# Swapping antibody residues against a DUF951 protein

The target is a DUF951 domain-containing protein from a Chloroflexota bacterium.

Target sequence: MPHESRKDRRRDLPKDRPKDREVVPFEVGDTVVLRKPHPCGSSEWKVYRIGADIGLLCSGCRRRVMLERPIVQRRMKSRTPVKS

Starting antibody Fv, with heavy (HC) and light (LC) chains each numbered sequentially: VH: EVQLQESGPSLVKPSQTLSLTCSVTGDSISRNLWSWIRKFPGNKLEYMGYILTKGVTGYHPSLKSRISITRDTSKNQYYLQLNSVTTEDTATYYCAREEEDYWGQGTSVTVSS VL: DIVLTQSPATLSVTPGDSVSLSCRASQSVLNRLHWYQQKSHESPRLLIKYASTRESGIPSRFSGSGSGTDFTLSINSVETEDFGMYFCQQDHKFPPTFGGGTKLEIK

A model of the two together, with the target as the first chain:
């Protein structure tokens, strides 16, 4: 777990977590700006995969990372949905 | 062993759409990133764009208004469409896997009236 | 776009000579500089990735060095099958770009 669960569920979290109340409906093709830039200089990422983790493709190059959803939501400055 | 092979017409008239197919064996196009690259007369190479899982694409800015890269995972193929071609699009077209470690044989395309 | 400038344009050598090919980038590409060989009527073949890492199956006479903006491909004791075109490529920033090539030819 951490993942899980939950899973289960209920876990001892270290502090207030607004992310639990802000489920972001990521879609493939969304653009996400993260707070820290990639070494290529870009802070912009495109969502290429959604599953247990979120797959992000760097818009400034072709490198990819997989991050847990809470990490993406915590590090995100903005999201531009593919449909808007 | 991964193999890529391009196919399509060798002659296209100006203003028409160039359509090419890359057939892949030895790997699934659902994984990795798959590219189109062209080599002009005079040995100048140009990266055209890529397609990634779930149809995510990226295109060279100069081609963005007229290029489309698509795929058919059931056939393990991906495709290039280049609209409104001119004689300046005459080149050898290659498909390639991410990090350009495997390339197809290349297919020569001439754009001429 | 990041411009890669290769020099010399042509290098004429006798088999057994050792040579160095230069690639200079218009801005830093860190270590994301790759080298390809293309012989007549063939597709490009990846030789060196990430400036200095030899691709599997590439003979040890090929080596790469450099970082940032200045990169070198070295071939120790050129063999007859080494003649052809050599291209550098960066994939640090999209779009990936290629150098204009160096032709390695027999003297």
């Amino acid at each position: 777990m951490p993942h899980e669960s939950r899973k289960d569920r209920r876990r001892d979290l270290p502090k207030d977590r607004p992310k639990d109340r802000e489920v972001v409906p990521f879609e493939v093709g969304d653009t996400v700006v993260l707070r820290k830039p990639h070494p290529c200089g870009s802070s912009e990422w495109k969502v290429y995969r959604i599953g247990a983790d979120i797959g992000l493709l760097c818009s400034g190059c072709r490198r990819r990372v997989m991050l847990e959803r809470p990490i993406v939501q915590r590090r995100m400055k903005s999201r531009t949905p593919v449909k808007s | 062993e991964v193999q890529l092979q391009e196919s399509g017409p060798s002659l296209v008239k100006p203003s028409q759409t160039l359509s090419l197919t890359c057939s892949v064996t030895g790997d699934s196009i659902s994984r990795n990133l798959w590219s189109w690259i062209r080599k002009f007369p005079g040995n100048k190479l140009e990266y055209m764009g890529y397609i990634l899982t779930k149809g995510v694409t990226g295109y060279h800015p100069s081609l963005k208004s007229r290029i489309s890269i698509t795929r058919d995972t059931s056939k393990n193929q991906y495709y290039l469409q280049l609209n409104s071609v001119t004689t300046e699009d005459t080149a050898t077209y290659y498909c390639a896997r991410e990090e350009e470690d495997y390339w197809g044989q290349g297919t020569s395309v001439t754009v001429s009236s | 776009d990041i411009v890669l400038t290769q020099s010399p344009a042509t290098l004429s050598v006798t088999p057994g000579d050792s040579v160095s090919l230069s690639c200079r980038a218009s801005q830093s590409v860190l270590n994301r500089l790759h080298w390809y060989q293309q012989k007549s009527h063939e597709s490009p073949r990846l030789l060196i990735k990430y400036a200095s890492t030899r691709e599997s199956g590439i003979p040890s006479r090929f080596s790469g060095s450099g970082s940032g903006t200045d990169f070198t491909l070295s071939i120790n004791s050129v063999e007859t099958e080494d003649f052809g075109m050599y291209f550098c490529q960066q994939d640090h920033k999209f779009p990936p770009t290629f150098g204009g090539g160096t032709k390695l030819e027999i003297k």

All structures and binding changes here come from a model's predictions, not from measurements.

## 1. What does HC E100S + LC K93R do?

Prediction: Affinity decreases relative to the starting design, our first reference. HC E100 forms a salt bridge with target R62, and LC K93 rests against target C40. The candidate has no reliable pose. Removing the acid is a plausible cause, but the swaps are not tested separately.

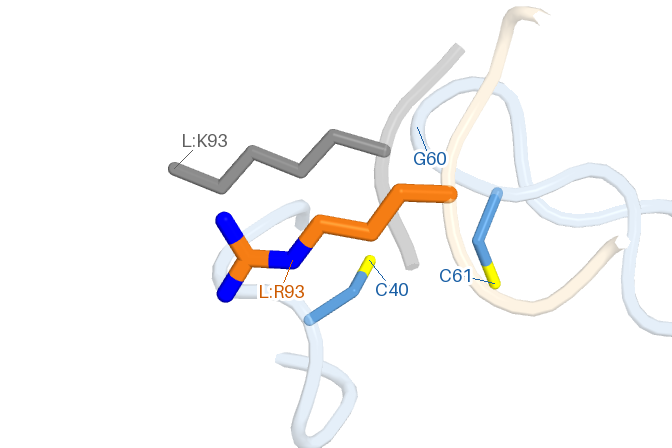
LC K93R near target C40, G60 and C61, with the old side chain gray, the new one orange and target residues blue. In every panel, a dashed line is a polar contact in that particular model; only those that persist from model to model count as bonds in the text.

## 2. How does HC T53S + LC K93L fare?

Prediction: Affinity holds steady, and the reference stays. Serine at HC 53 grazes target Y48, as threonine does. Leucine at LC 93 keeps the contact with target C40, which suggests that lysine's charge is dispensable there.

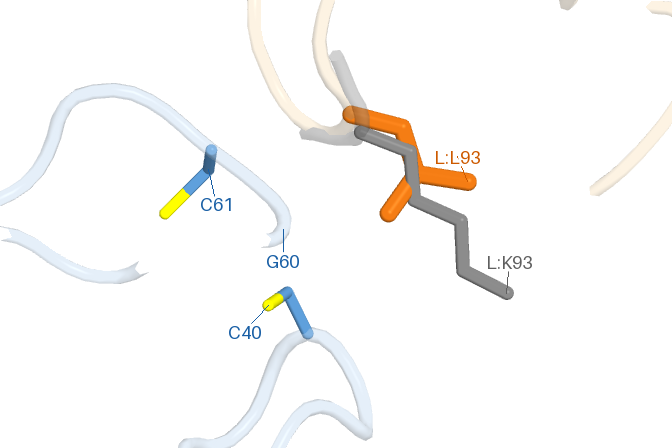
LC K93L beside target C40, G60 and C61.

## 3. What happens with HC T57P?

Prediction: Affinity decreases. The reference has a backbone hydrogen bond between HC T57 and target K46, while the candidate cannot be placed with confidence. Proline lacks a backbone NH and restricts the chain's shape, so it may distort this stretch of CDR-H2.

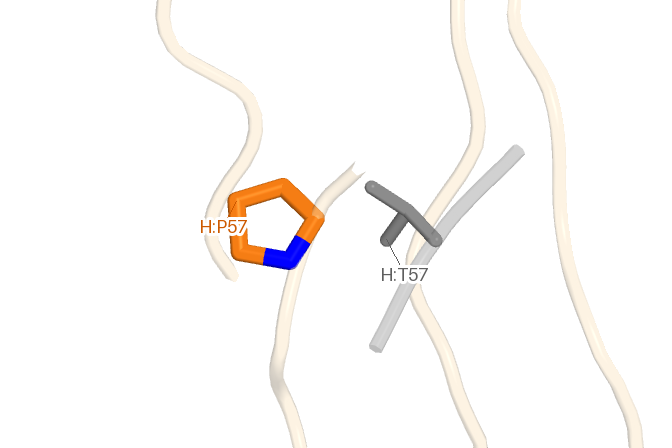
HC T57P, with no target residue close enough to draw.

## 4. What about HC V56D + HC T57S?

Prediction: The pair decreases affinity. HC V56 lies against target K46 and Y48, next to the backbone bond from HC T57. With the swaps, the pose becomes uncertain. Aspartate may suit that packing poorly despite the nearby lysine, though serine could also contribute.

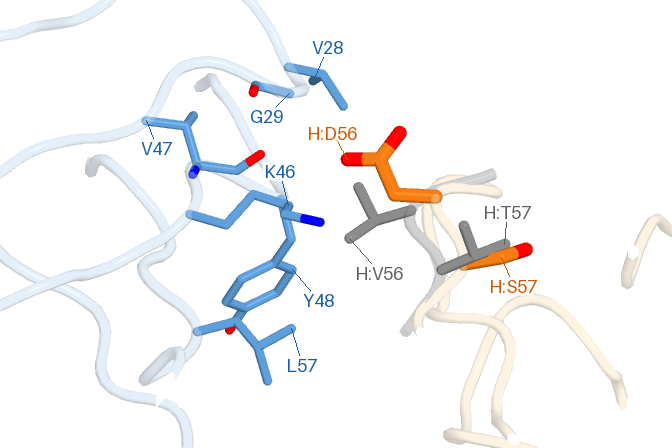
HC V56D + HC T57S laid onto the earlier pose, with target V28, K46, Y48 and L57.

## 5. Does HC G55F change anything?

Prediction: Affinity increases sharply, making this the new reference. Glycine has no lasting contact with the target, whereas phenylalanine reaches target V28 and V82. Covering these hydrophobic side chains probably drives the gain. The bond from HC T57 to target K46 disappears, so it is evidently not essential.

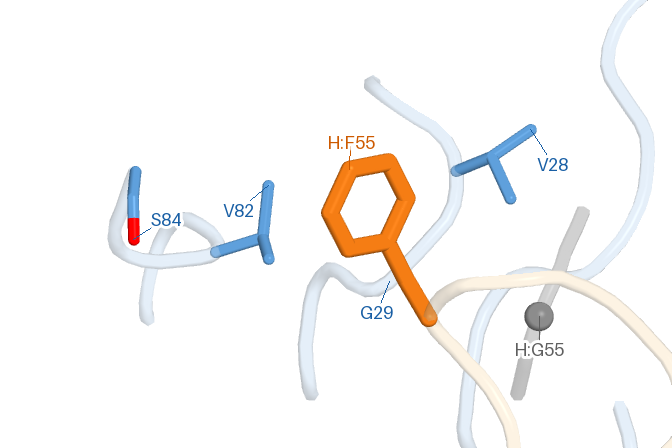
HC G55F near target V28 and V82, with the old binder laid onto the new pose.

## 6. Where does HC Y50F lead?

Prediction: Affinity is essentially unchanged, so HC Y50 stays. Either ring sits against target L57 and R62, implying that the hydroxyl adds little. LC R32 loses touch with target R63 at no apparent net cost.

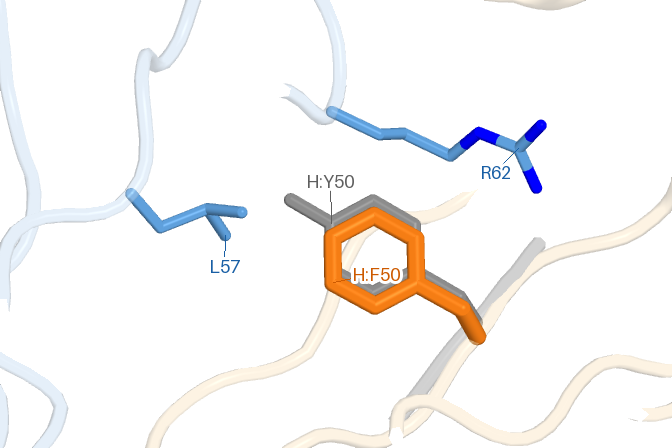
HC Y50F with target L57 and R62.

## 7. What comes of HC F55E + LC F94W?

Prediction: Affinity decreases. Glutamate gives up the ring's contacts with target V28 and V82. Tryptophan still meets target R62 but loses the packing and backbone hydrogen bond that LC F94 has with target G60. HC V56 also leaves target Y48. Either swap could be responsible.

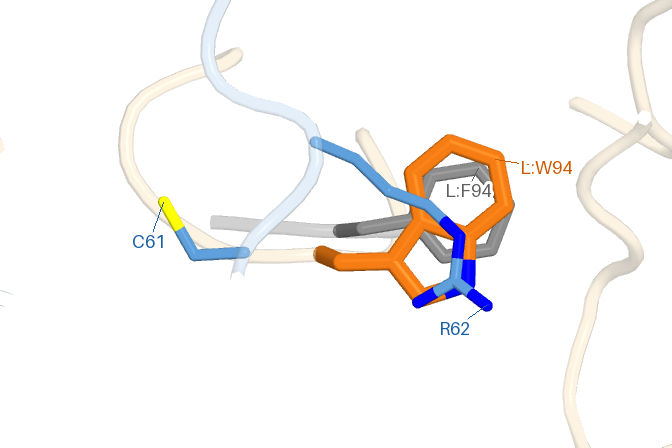
LC F94W near target C61 and R62, with the old binder laid onto the new pose.

## 8. How does HC K54E + HC D101E compare?

Prediction: Affinity increases, and both swaps enter the reference. Neither position touches the target consistently before or after, so contacts do not explain the gain. Replacing a lysine with an acid might suit this arginine-rich target at longer range.

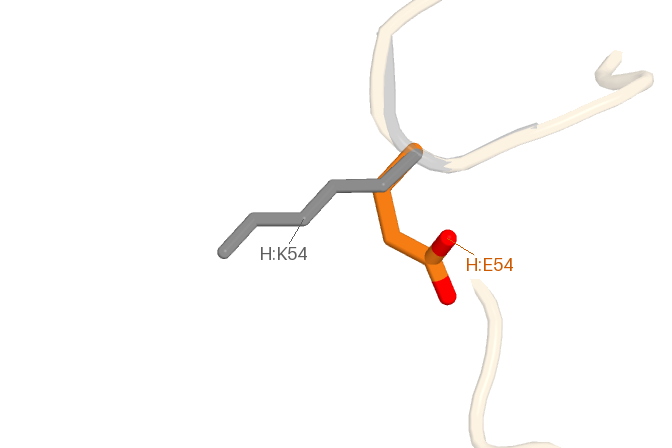
HC K54E, with no target residue near enough to show.

## 9. What is the effect of HC F55Y + HC E101D?

Prediction: Affinity barely moves, and the reference stands. Tyrosine covers target V28 and V82 as phenylalanine does, while HC 101 stays clear of the target. This hints that either ring will do, and that the previous gain owes more to HC K54E.

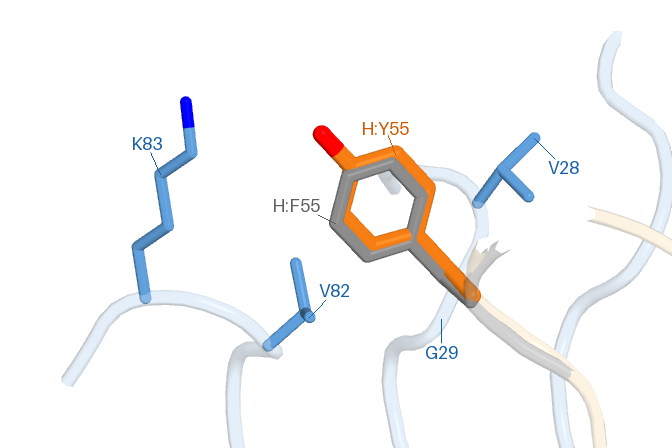
HC F55Y among target V28, G29, V82 and K83.

## 10. What follows from HC V56H + LC H92I?

Prediction: Affinity decreases steeply. In the reference, HC V56 meets target K46 and Y48, and LC H92 meets target C40. The candidate has no dependable pose. A polar residue at HC 56 again accompanies a loss, but again a second swap clouds the cause.

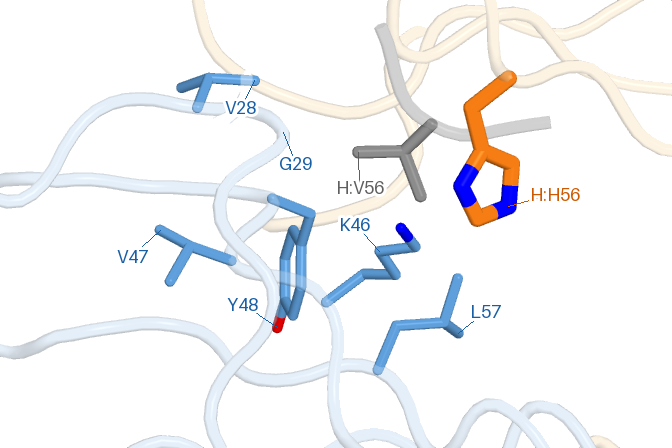
HC V56H with target V28, K46, Y48 and L57.

## 11. How does HC R31S + HC S35W turn out?

Prediction: There is a large decrease in affinity. Serine at HC 31 drops a faint contact with target R64, while tryptophan at HC 35 presses on target R62, which the old serine only brushes. HC Y47 loses its hydrogen bond and packing with R62, and HC T53 leaves target Y48.

New salt bridges join HC E98 to target R62 and HC E99 to target R64, and LC F94 settles against target G60, yet these do not compensate. The bulky tryptophan may be crowding the space around R62.

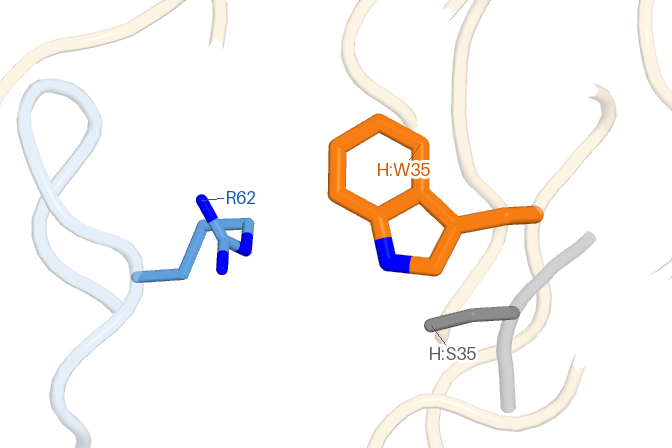
HC S35W next to target R62.

## 12. What does LC P96R bring?

Prediction: Affinity decreases heavily. Proline lies against target R62; arginine does too, but sets positive charge beside positive charge. Target R62 loses its salt bridge with LC D91 and its packing with HC Y47, and HC F55 leaves target V82. Repulsion and bulk are the likely causes.

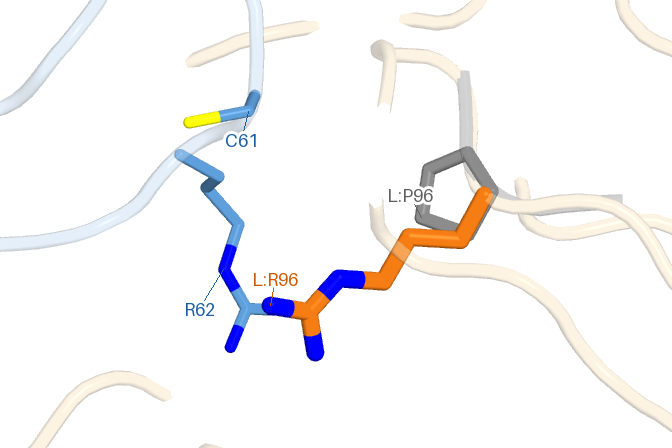
LC P96R beside target C61 and R62.

## 13. And HC L52I + LC F94Y?

Prediction: These swaps decrease affinity. Tyrosine preserves the backbone bond to target G60 and the contact with target R62. Isoleucine keeps target Y48 and L57 but no longer reaches target R64, and HC T53 slips off Y48. The lost contacts point tentatively to isoleucine, which branches closer to the backbone than leucine.

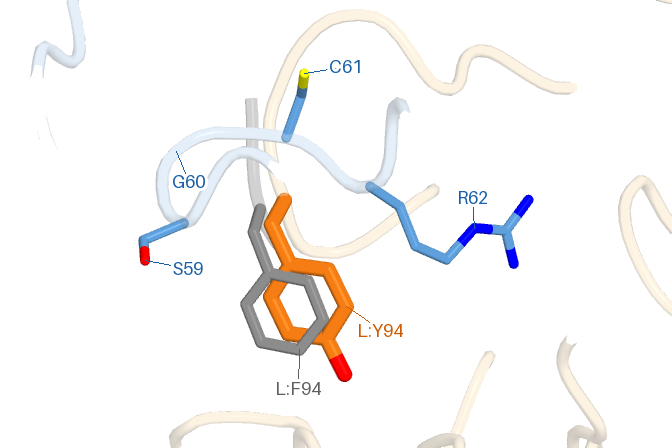
LC F94Y with target S59, G60, C61 and R62.

## 14. What results from HC T53P + HC V56I?

Prediction: Affinity decreases. Proline abandons threonine's contacts with target V28 and Y48, while isoleucine keeps target K46 and Y48 and adds V28. HC E54 gains contact with Y48 and a salt bridge to target R49, and HC E98 gains a backbone hydrogen bond to target R62. However, HC F55 loses target V82. A reshaped CDR-H2 may cost more than the new contacts return.

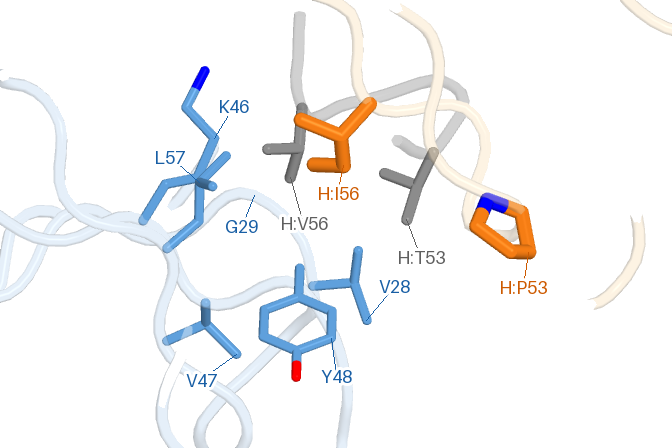
HC T53P + HC V56I near target V28, K46, Y48 and L57.

## 15. How does HC E98D + LC Y50S perform?

Prediction: Affinity increases, and this candidate becomes the reference. The shorter acid at HC 98 retains the salt bridge with target R64. LC 50 has no stable target contact as either residue. The contacts reveal no cause, and neither swap can be credited alone.

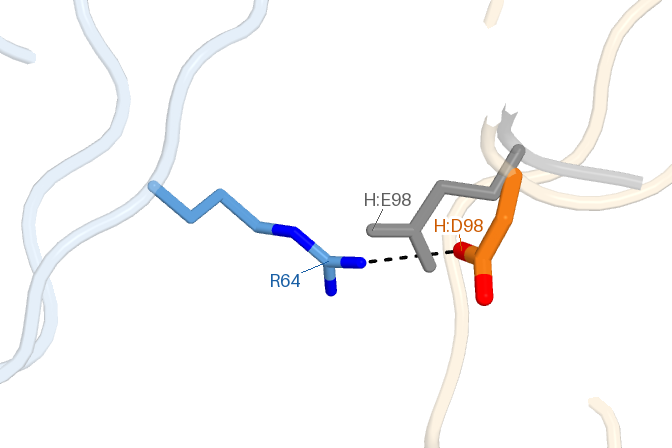
HC E98D with target R64.

## 16. What happens with HC E100R?

Prediction: A large decrease in affinity follows. The salt bridge with target R62 is lost, the new arginine sits near the like-charged target R64, and the antibody adopts a different pose. Together with candidate 1, this suggests that HC 100 needs an acid.

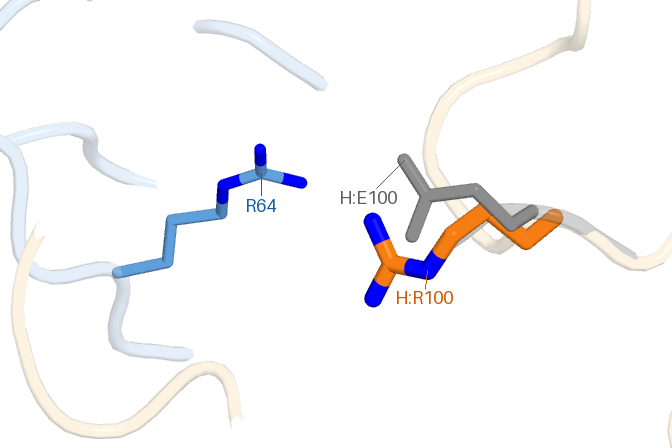
HC E100R near target R64, with the old binder laid onto the new pose.

## What this target wants

The best design is candidate 15, carrying HC K54E + HC G55F + HC E98D + HC D101E + LC Y50S. Its interface is modelled with confidence, and its predicted affinity is far above that of the start.

Final sequence: VH: EVQLQESGPSLVKPSQTLSLTCSVTGDSISRNLWSWIRKFPGNKLEYMGYILTEFVTGYHPSLKSRISITRDTSKNQYYLQLNSVTTEDTATYYCARDEEEYWGQGTSVTVSS VL: DIVLTQSPATLSVTPGDSVSLSCRASQSVLNRLHWYQQKSHESPRLLIKSASTRESGIPSRFSGSGSGTDFTLSINSVETEDFGMYFCQQDHKFPPTFGGGTKLEIK

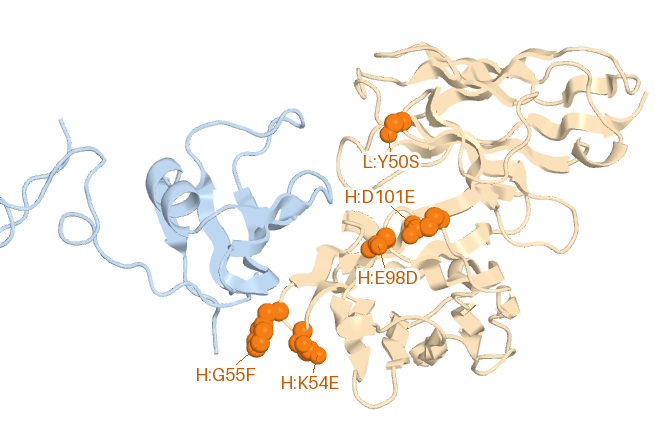
The final complex, with the target pale blue, the binder pale orange and side chains that differ from the start as orange spheres.

The predictions favor acids and close packing around the target's arginines. Target R62 pairs with HC E100 and LC D91, hydrogen-bonds with HC Y47, and is flanked by HC Y50, LC F94 and LC P96. Target R64 pairs with HC D98.

They also favor a largely hydrophobic CDR-H2. Leucine at HC 52 spans target Y48, L57 and R64, with HC T53 against target V28 and Y48, and HC V56 against target K46 and Y48. An aromatic ring at HC 55, touching target V82 in the final design, gives the clearest single gain. On the light chain, LC F94 bonds to the backbone of target G60, while LC H92 and LC K93 cover target C40.

The predictions disfavor positive charge at HC 100 or LC 96 and proline at HC 57. Less certainly, because the swaps come in pairs, they argue against bulk at HC 35, proline at HC 53, an acid at HC 55 and polar side chains at HC 56.